# Editing an antibody Fv against DNA protection during starvation protein

The starting design is an antibody Fv that lies across a mostly helical face of DNA protection during starvation protein from Oceanospirillales. CDR-H3 occupies the middle of the site, flanked by CDR-H1 and CDR-L2.

Target: MGYHTSETLPTNVKDASAQELQKLVYCGIDLNMQIKESHWTMAGREFLSIHRLFDEVSEAIEDTVDDYAERVSQLGHKPNGVLQVVADKSPLTPYPKEIKDIDEHVEVIAHRLAFFSDLAYQAINKMDEHGDVISVDLVTSRTRDIDKLIWLVESHLPKKR

Starting design: VH: QVQLVQSGAEVKKPGASVKVSCKASGYIFIFFAINWVRQAPGQGLEWMGEIEALDGETYYDEKFQGRVTMTRDTSISTAYMELSRLRSDDTAVYYCARSFTFLTSVFDYWGQGTTVTVSS VL: DIQMTQSPSFLSASVGDRVTITCRASQSISKDLAWYQQKPEKAPKRLIYKASYLFSGVPSRFSGSGSGTEFTLTISSLQPEDFATYYCQQDYSYPYTFGQGTKLEIK

The two are predicted to dock like this:
Amino acid sequence: MGYHTSETLPTNVKDASAQELQKLVYCGIDLNMQIKESHWTMAGREFLSIHRLFDEVSEAIEDTVDDYAERVSQLGHKPNGVLQVVADKSPLTPYPKEIKDIDEHVEVIAHRLAFFSDLAYQAINKMDEHGDVISVDLVTSRTRDIDKLIWLVESHLPKKR
Amino acid sequence: QVQLVQSGAEVKKPGASVKVSCKASGYIFIFFAINWVRQAPGQGLEWMGEIEALDGETYYDEKFQGRVTMTRDTSISTAYMELSRLRSDDTAVYYCARSFTFLTSVFDYWGQGTTVTVSS
Amino acid sequence: DIQMTQSPSFLSASVGDRVTITCRASQSISKDLAWYQQKPEKAPKRLIYKASYLFSGVPSRFSGSGSGTEFTLTISSLQPEDFATYYCQQDYSYPYTFGQGTKLEIK
């Protein structure tokens, strides 16, 4: 992935991919803050492993957002991560105000991650249609990691039968 | 985007079997489960069972135990539901739906449905 | 099996109305209840999980509440696109079961 690769794409392709990546930046910033909200409000020593897992998830989402924002820049656009704009543009449902049980935190975060993953696959399809193979590769790689994180997050609770 | 695309409509006679496919795309198939839910004409929804895509483990409603078989082929991200010894009251639209593997079965994405008509 | 009973079976209301649909479980299911919307000839669509948590992309006029055996779905200001049948579903234990549905007609 190189700076010079983005210089060969047509302007309309760069604009379209930057728009898709910017949507993921809005969602990802909100998602990361929701993960931190969950992380900060968790209680109880019996859930220490989930608390630490959410630190790892937050870091993975932060790195993912950084990659997407940097790709927006490489495509010739200014990424926008201003908190007030994110609050207006994010497609995520607000984090629930009162969650009493740690398993509800896990379930809500799993659903948020699944939403982010689906939004990313939508972006992959659109960017693939207009031939931005670098952006497709980037988002595919990060989304594969996120789908694994969903599985890891939910696997910390006992399976219901 | 997550998509579950099901096979086409089927017309069967009583005593026959039907096999419905559900091809998943837009996510990593083995990290989720596939559920099967049917809906008879003018009626509500009825859960039939679940298959975990990773290991193929199945859970069936007792009502269908012995008549239903759920399988999957991870190489093509496809789940299958086969219902044998069909009766006229098996006439329904059959849906596949995705759920988490470990969390409860809340169905976040649904296939378009497959109409199965059982008539003499 | 846990039986889920919805009321009312049919509801007619005007745009802008507040509507409430009730779902009752035959035994305690904690908060393990989901709500779905189904429009004619379409697959069901997710609305709410864990009794009260909205899926992302669901309009904020939808809300859910309840625990144990009694649950409600509320639409605070009914819109024309809310014409549909609504189902509750318990995910507390196998076999997962649905309510019989509530058909919402808009005048």

Numbering runs sequentially along each chain. Binder residues are marked VH or VL, and unmarked residues belong to the target. The structures are computed and each outcome compares two modelled interfaces, so nothing here is measured. Each variant is built on and judged against the parent sequence, the best design so far, which only a better-ranked variant replaces.

## VH Y59A

What happens when this CDR-H2 tyrosine shrinks to alanine?

Prediction: VH Y59A ranks about the same, and the parent sequence stays. Neither residue touches the target steadily, so there appears to be little to lose.

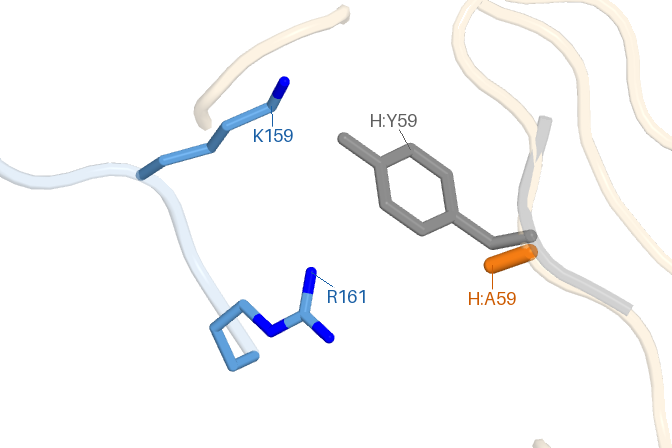
VH Y59A with target K159 and R161, showing the old side chain in gray, the new in orange and target residues in blue. Only one of the repeated predictions is pictured each time, with dashes for its possible hydrogen bonds; some don't hold up in repeat predictions, and the text doesn't count them.

## VH F31Q

How does glutamine compare with phenylalanine in CDR-H1?

Prediction: VH F31Q is expected to hurt. The phenylalanine rests against target D147, K148 and W151, whereas the variant cannot be placed reliably. A flexible amide probably covers the tryptophan and the lysine's hydrocarbon stem less well.

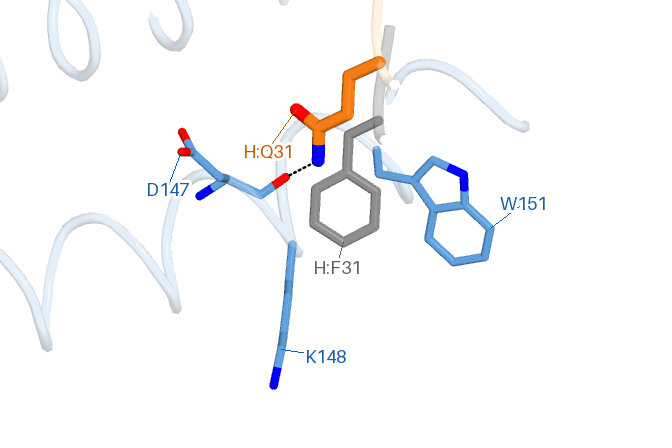
VH F31Q with target D147, K148 and W151.

## VH Y59W and VH R98L

What about tryptophan in CDR-H2 with leucine at the base of CDR-H3?

Prediction: VH Y59W with VH R98L ranks far worse. The tyrosine has no lasting contact and the arginine only grazes target A114, yet the variant's pose is uncertain. Direct contacts do not explain the drop.

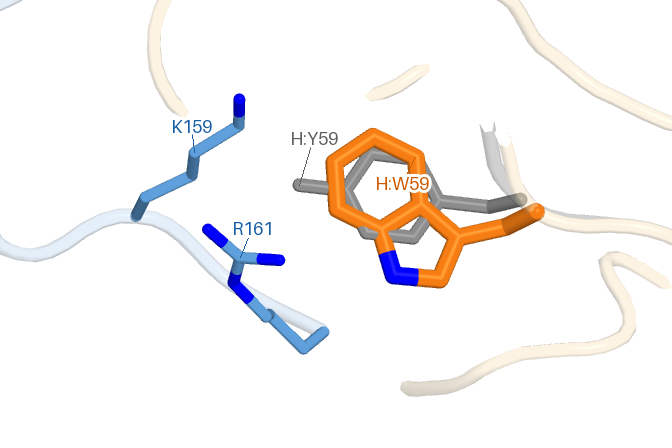
VH Y59W, overlaid on the parent's pose, with target K159 and R161.

## VH F100L

How does one hydrophobic residue fare in place of another in CDR-H3?

Prediction: With VH F100L, computed binding goes down sharply. The ring nestles against target A110, H111, A114, I150 and E154, while leucine yields no dependable pose. Spanning these two helical stretches may take a broad, flat side chain.

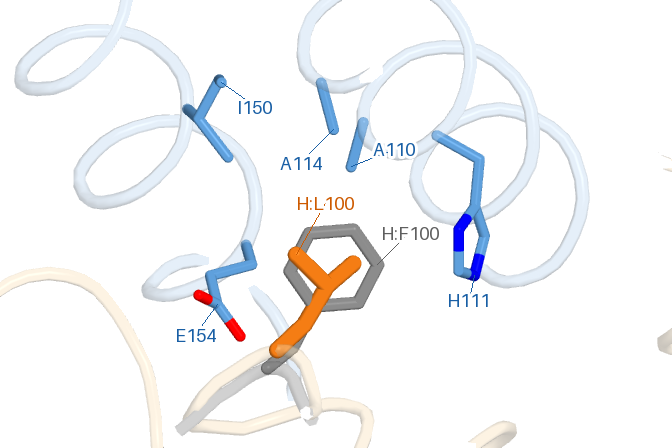
VH F100L with target A110, H111, A114, I150 and E154.

## VH I28E

What does a negative charge do in CDR-H1?

Prediction: VH I28E comes out ahead and enters the parent sequence. Like isoleucine, glutamate lies against target R144 and D147, but it adds a salt bridge to R144 and a backbone hydrogen bond to D147. Charge pairing plausibly drives the gain. Elsewhere, VH F32 now meets D147 and VH L54 meets W151.

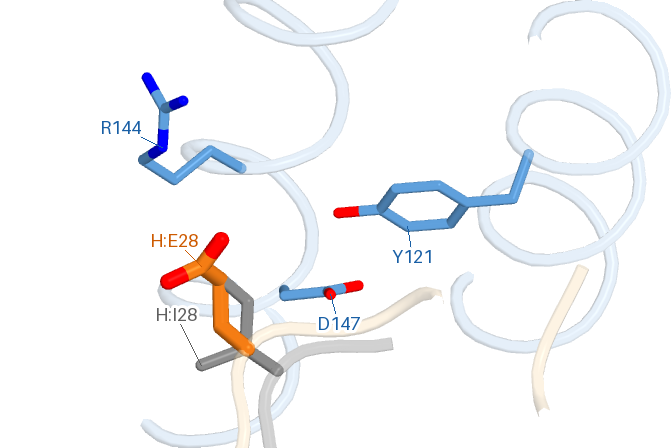
VH I28E with target Y121, R144 and D147.

## VL L33V

Does shortening this CDR-L1 leucine matter?

Prediction: VL L33V leaves the ranking essentially unchanged and is not kept. Neither residue holds a target contact, and a few losses elsewhere carry no evident cost.

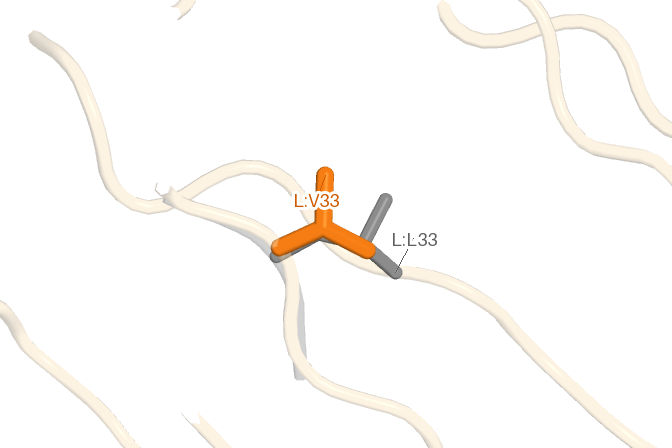
VL L33V, with no target residue close enough to draw.

## VL S93Y

What follows when a CDR-L3 serine grows into tyrosine?

Prediction: VL S93Y ranks worse. Both residues touch target R161, so the ring finds no new partner, and VH F32 loses its contact with D147. The local contacts leave the cause unclear.

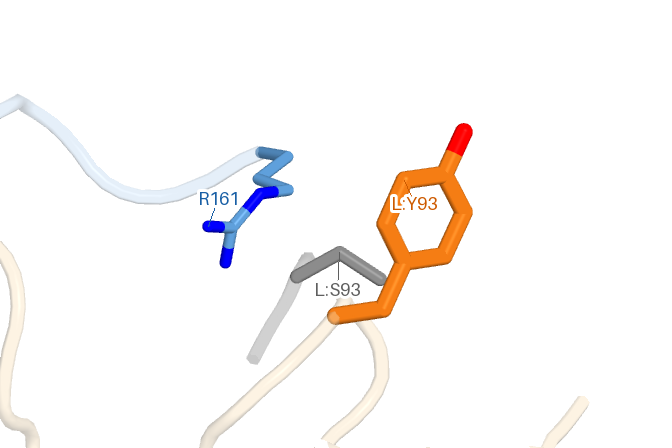
VL S93Y with target R161.

## VH F102Y, VH T104E and VL Y53M

How do two CDR-H3 edits combine with one in CDR-L2?

Prediction: VH F102Y, VH T104E and VL Y53M together come out far behind, without a trustworthy pose. In the parent, VH F102 covers target W151, E154 and S155, VH T104 brushes E107 and K160, and VL Y53 hydrogen-bonds to E104. Methionine lacks that hydroxyl and glutamate might repel E107, but the effects cannot be separated.

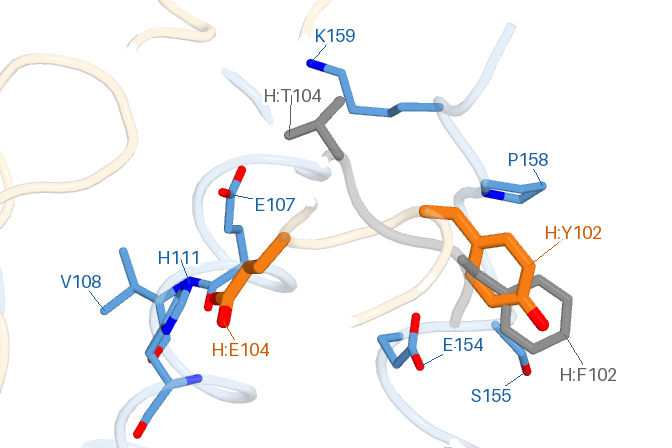
VH F102Y and VH T104E, overlaid on the parent's pose, with target residues including E107, H111, E154 and S155.

## VH R98I, VH Y109E and VL L54S

What if both ends of CDR-H3 change along with CDR-L2?

Prediction: The combination of VH R98I, VH Y109E and VL L54S is expected to hurt badly, and its placement is unresolved. VH Y109 hydrogen-bonds to target D118 in the parent, while the other two positions make little or no contact. Setting glutamate against that aspartate is one possible cause.

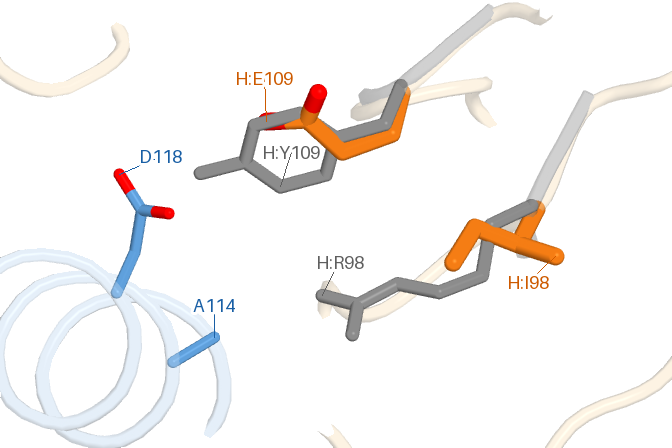
VH Y109E and VH R98I, overlaid on the parent's pose, with target A114 and D118.

## VH L103Q

How does an amide of similar size compare with this CDR-H3 leucine?

Prediction: VH L103Q ranks far worse. Leucine leans on target E107 and makes a backbone hydrogen bond to E154, whereas glutamine only rests against L157. A nonpolar side chain may help seat the loop's backbone.

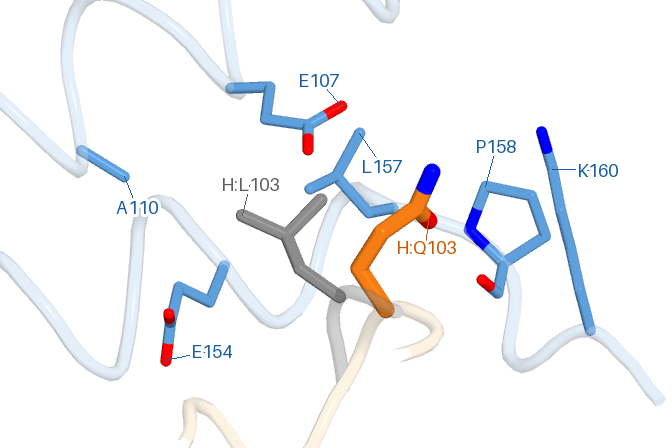
VH L103Q with target residues including E107, E154 and L157.

## VH E28Q, VL Y53N and VL F55S

What happens when an acid and two rings give way to neutral, polar residues?

Prediction: Computed binding goes down steeply with VH E28Q, VL Y53N and VL F55S, and no clear pose emerges. The edits remove the charge paired with target R144 and the rings lying on P96, V108 and H111. Any of these losses could contribute.

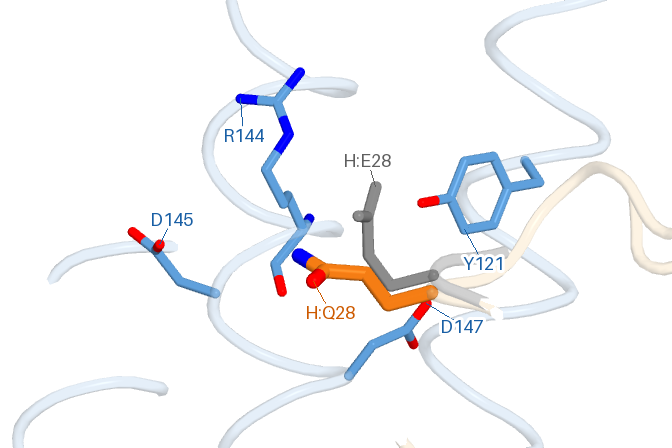
VH E28Q, overlaid on the parent's pose, with target Y121, R144, D145 and D147.

## VH F102R and VL K50H

What comes of arginine in CDR-H3 alongside histidine in CDR-L2?

Prediction: VH F102R with VL K50H is expected to help, and both edits carry forward. The pose shifts. Arginine gives up target W151, keeps the backbone hydrogen bond to E154, and adds hydrogen bonds to the backbones of S155 and L157, which may offset its closeness to positively charged K159. Histidine trades the E107 salt bridge for contact with H111. Neither edit can be credited alone.

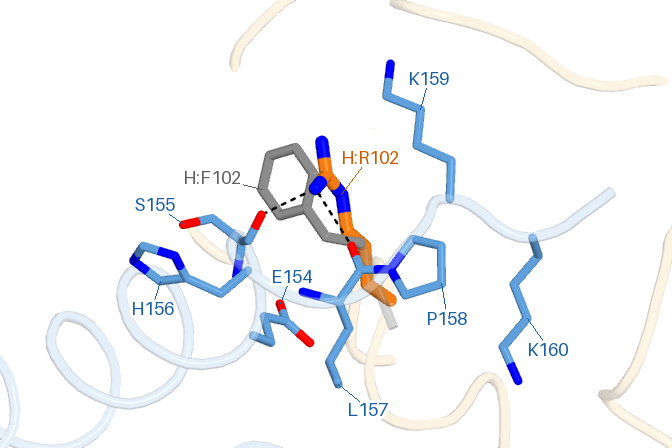
VH F102R with target residues including E154, S155, L157 and K159.

## VH E28N

How does a shorter, neutral side chain fare at this CDR-H1 position?

Prediction: VH E28N comes out behind. The pose moves, and asparagine touches target D147 instead of pairing with R144. This supports the inference that the salt bridge matters.

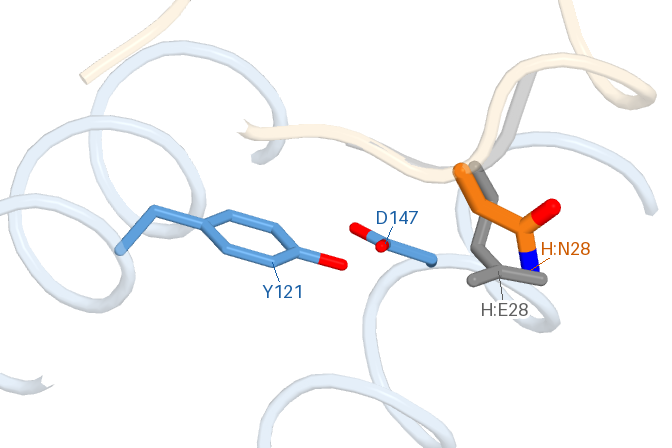
VH E28N, with the parent overlaid on the new pose, beside target Y121 and D147.

## VH D108A, VL H50K and VL Y96K

What does removing an acid and adding two lysines do?

Prediction: The variant with VH D108A, VL H50K and VL Y96K ranks better and becomes the parent sequence. The restored VL K50 exchanges histidine's H111 contact for the salt bridge with target E107. Before and after, VH position 108 has no stable contact and VL position 96 only skims K160. Elsewhere, VH Y109 regains its hydrogen bond to D118. A more positive binder may suit these acidic residues, though no edit is isolated.

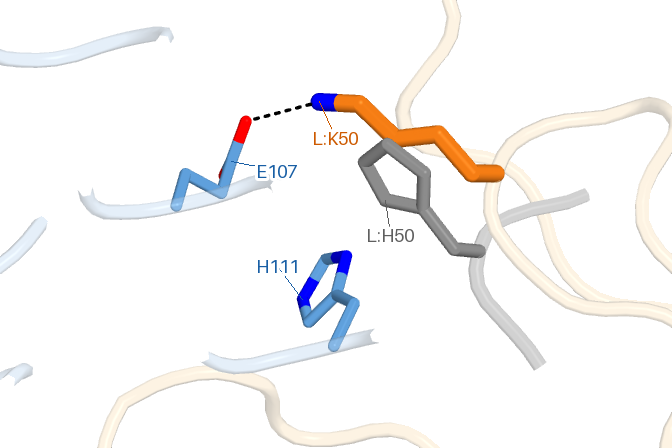
VL H50K with target E107 and H111.

## VL S93Q

What does glutamine do in place of the CDR-L3 serine?

Prediction: VL S93Q comes out level and is not adopted. Both residues scarcely reach target R161, which may explain the indifference.

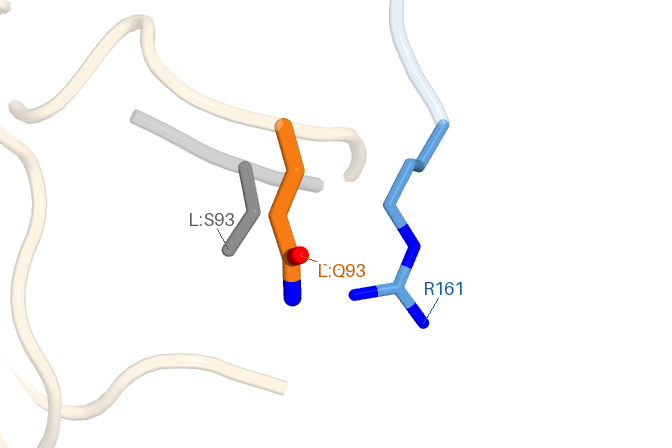
VL S93Q with target R161.

## VH F31W, VH R102Y and VL Y94E

How do two aromatic replacements combine with a CDR-L3 acid?

Prediction: VH F31W, VH R102Y and VL Y94E together rank far worse, with the pose in doubt. In the parent, VH F31 sits on target K148 and W151, VH R102 bonds to E154 through its backbone, and VL Y94 touches K160. Tyrosine at VH position 102 appears in two large drops, but always with other edits, so its role is unproven.

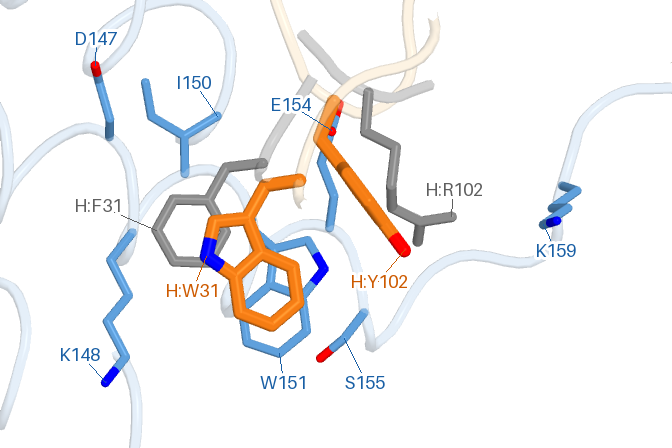
VH R102Y and VH F31W, overlaid on the parent's pose, with target residues including K148, W151, E154 and K159.

## The final design and what the target favors

The best design carries VH I28E, VH F102R, VH D108A and VL Y96K. It ranks far better than the start, and its interface is confidently predicted.

Final design: VH: QVQLVQSGAEVKKPGASVKVSCKASGYEFIFFAINWVRQAPGQGLEWMGEIEALDGETYYDEKFQGRVTMTRDTSISTAYMELSRLRSDDTAVYYCARSFTRLTSVFAYWGQGTTVTVSS VL: DIQMTQSPSFLSASVGDRVTITCRASQSISKDLAWYQQKPEKAPKRLIYKASYLFSGVPSRFSGSGSGTEFTLTISSLQPEDFATYYCQQDYSYPKTFGQGTKLEIK

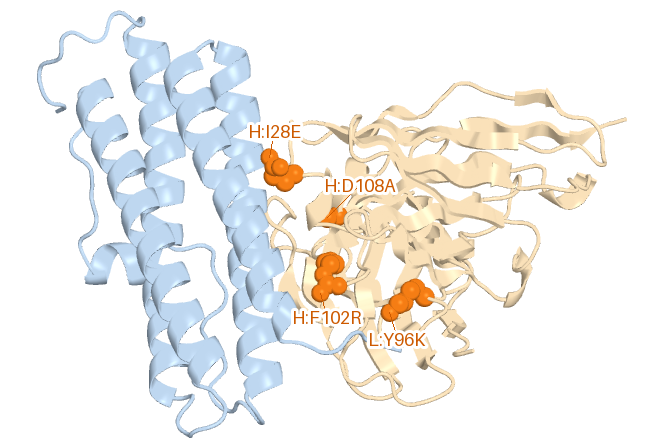
The final complex, with the target pale blue, the binder pale orange and side chains that differ from the start as orange spheres.

The predictions favor nonpolar side chains at three positions: phenylalanine at VH 100 against target H111 and A114, phenylalanine at VH 31 against K148 and W151, and leucine at VH 103 beside E154 and L157. The backbones of VH R102 and VH L103 hold E154.

Around these, the models favor complementary polar partners: VH E28 for R144, VH Y109 for D118 and VL K50 for E107, although histidine at that last position also appears in an improved variant.

They disfavor glutamine at VH 31 or 103, leucine at VH 100, neutralizing VH E28, and tyrosine at VL 93. Replacing VH R98 or VL Y53 also looks risky, though that evidence comes only from combined edits.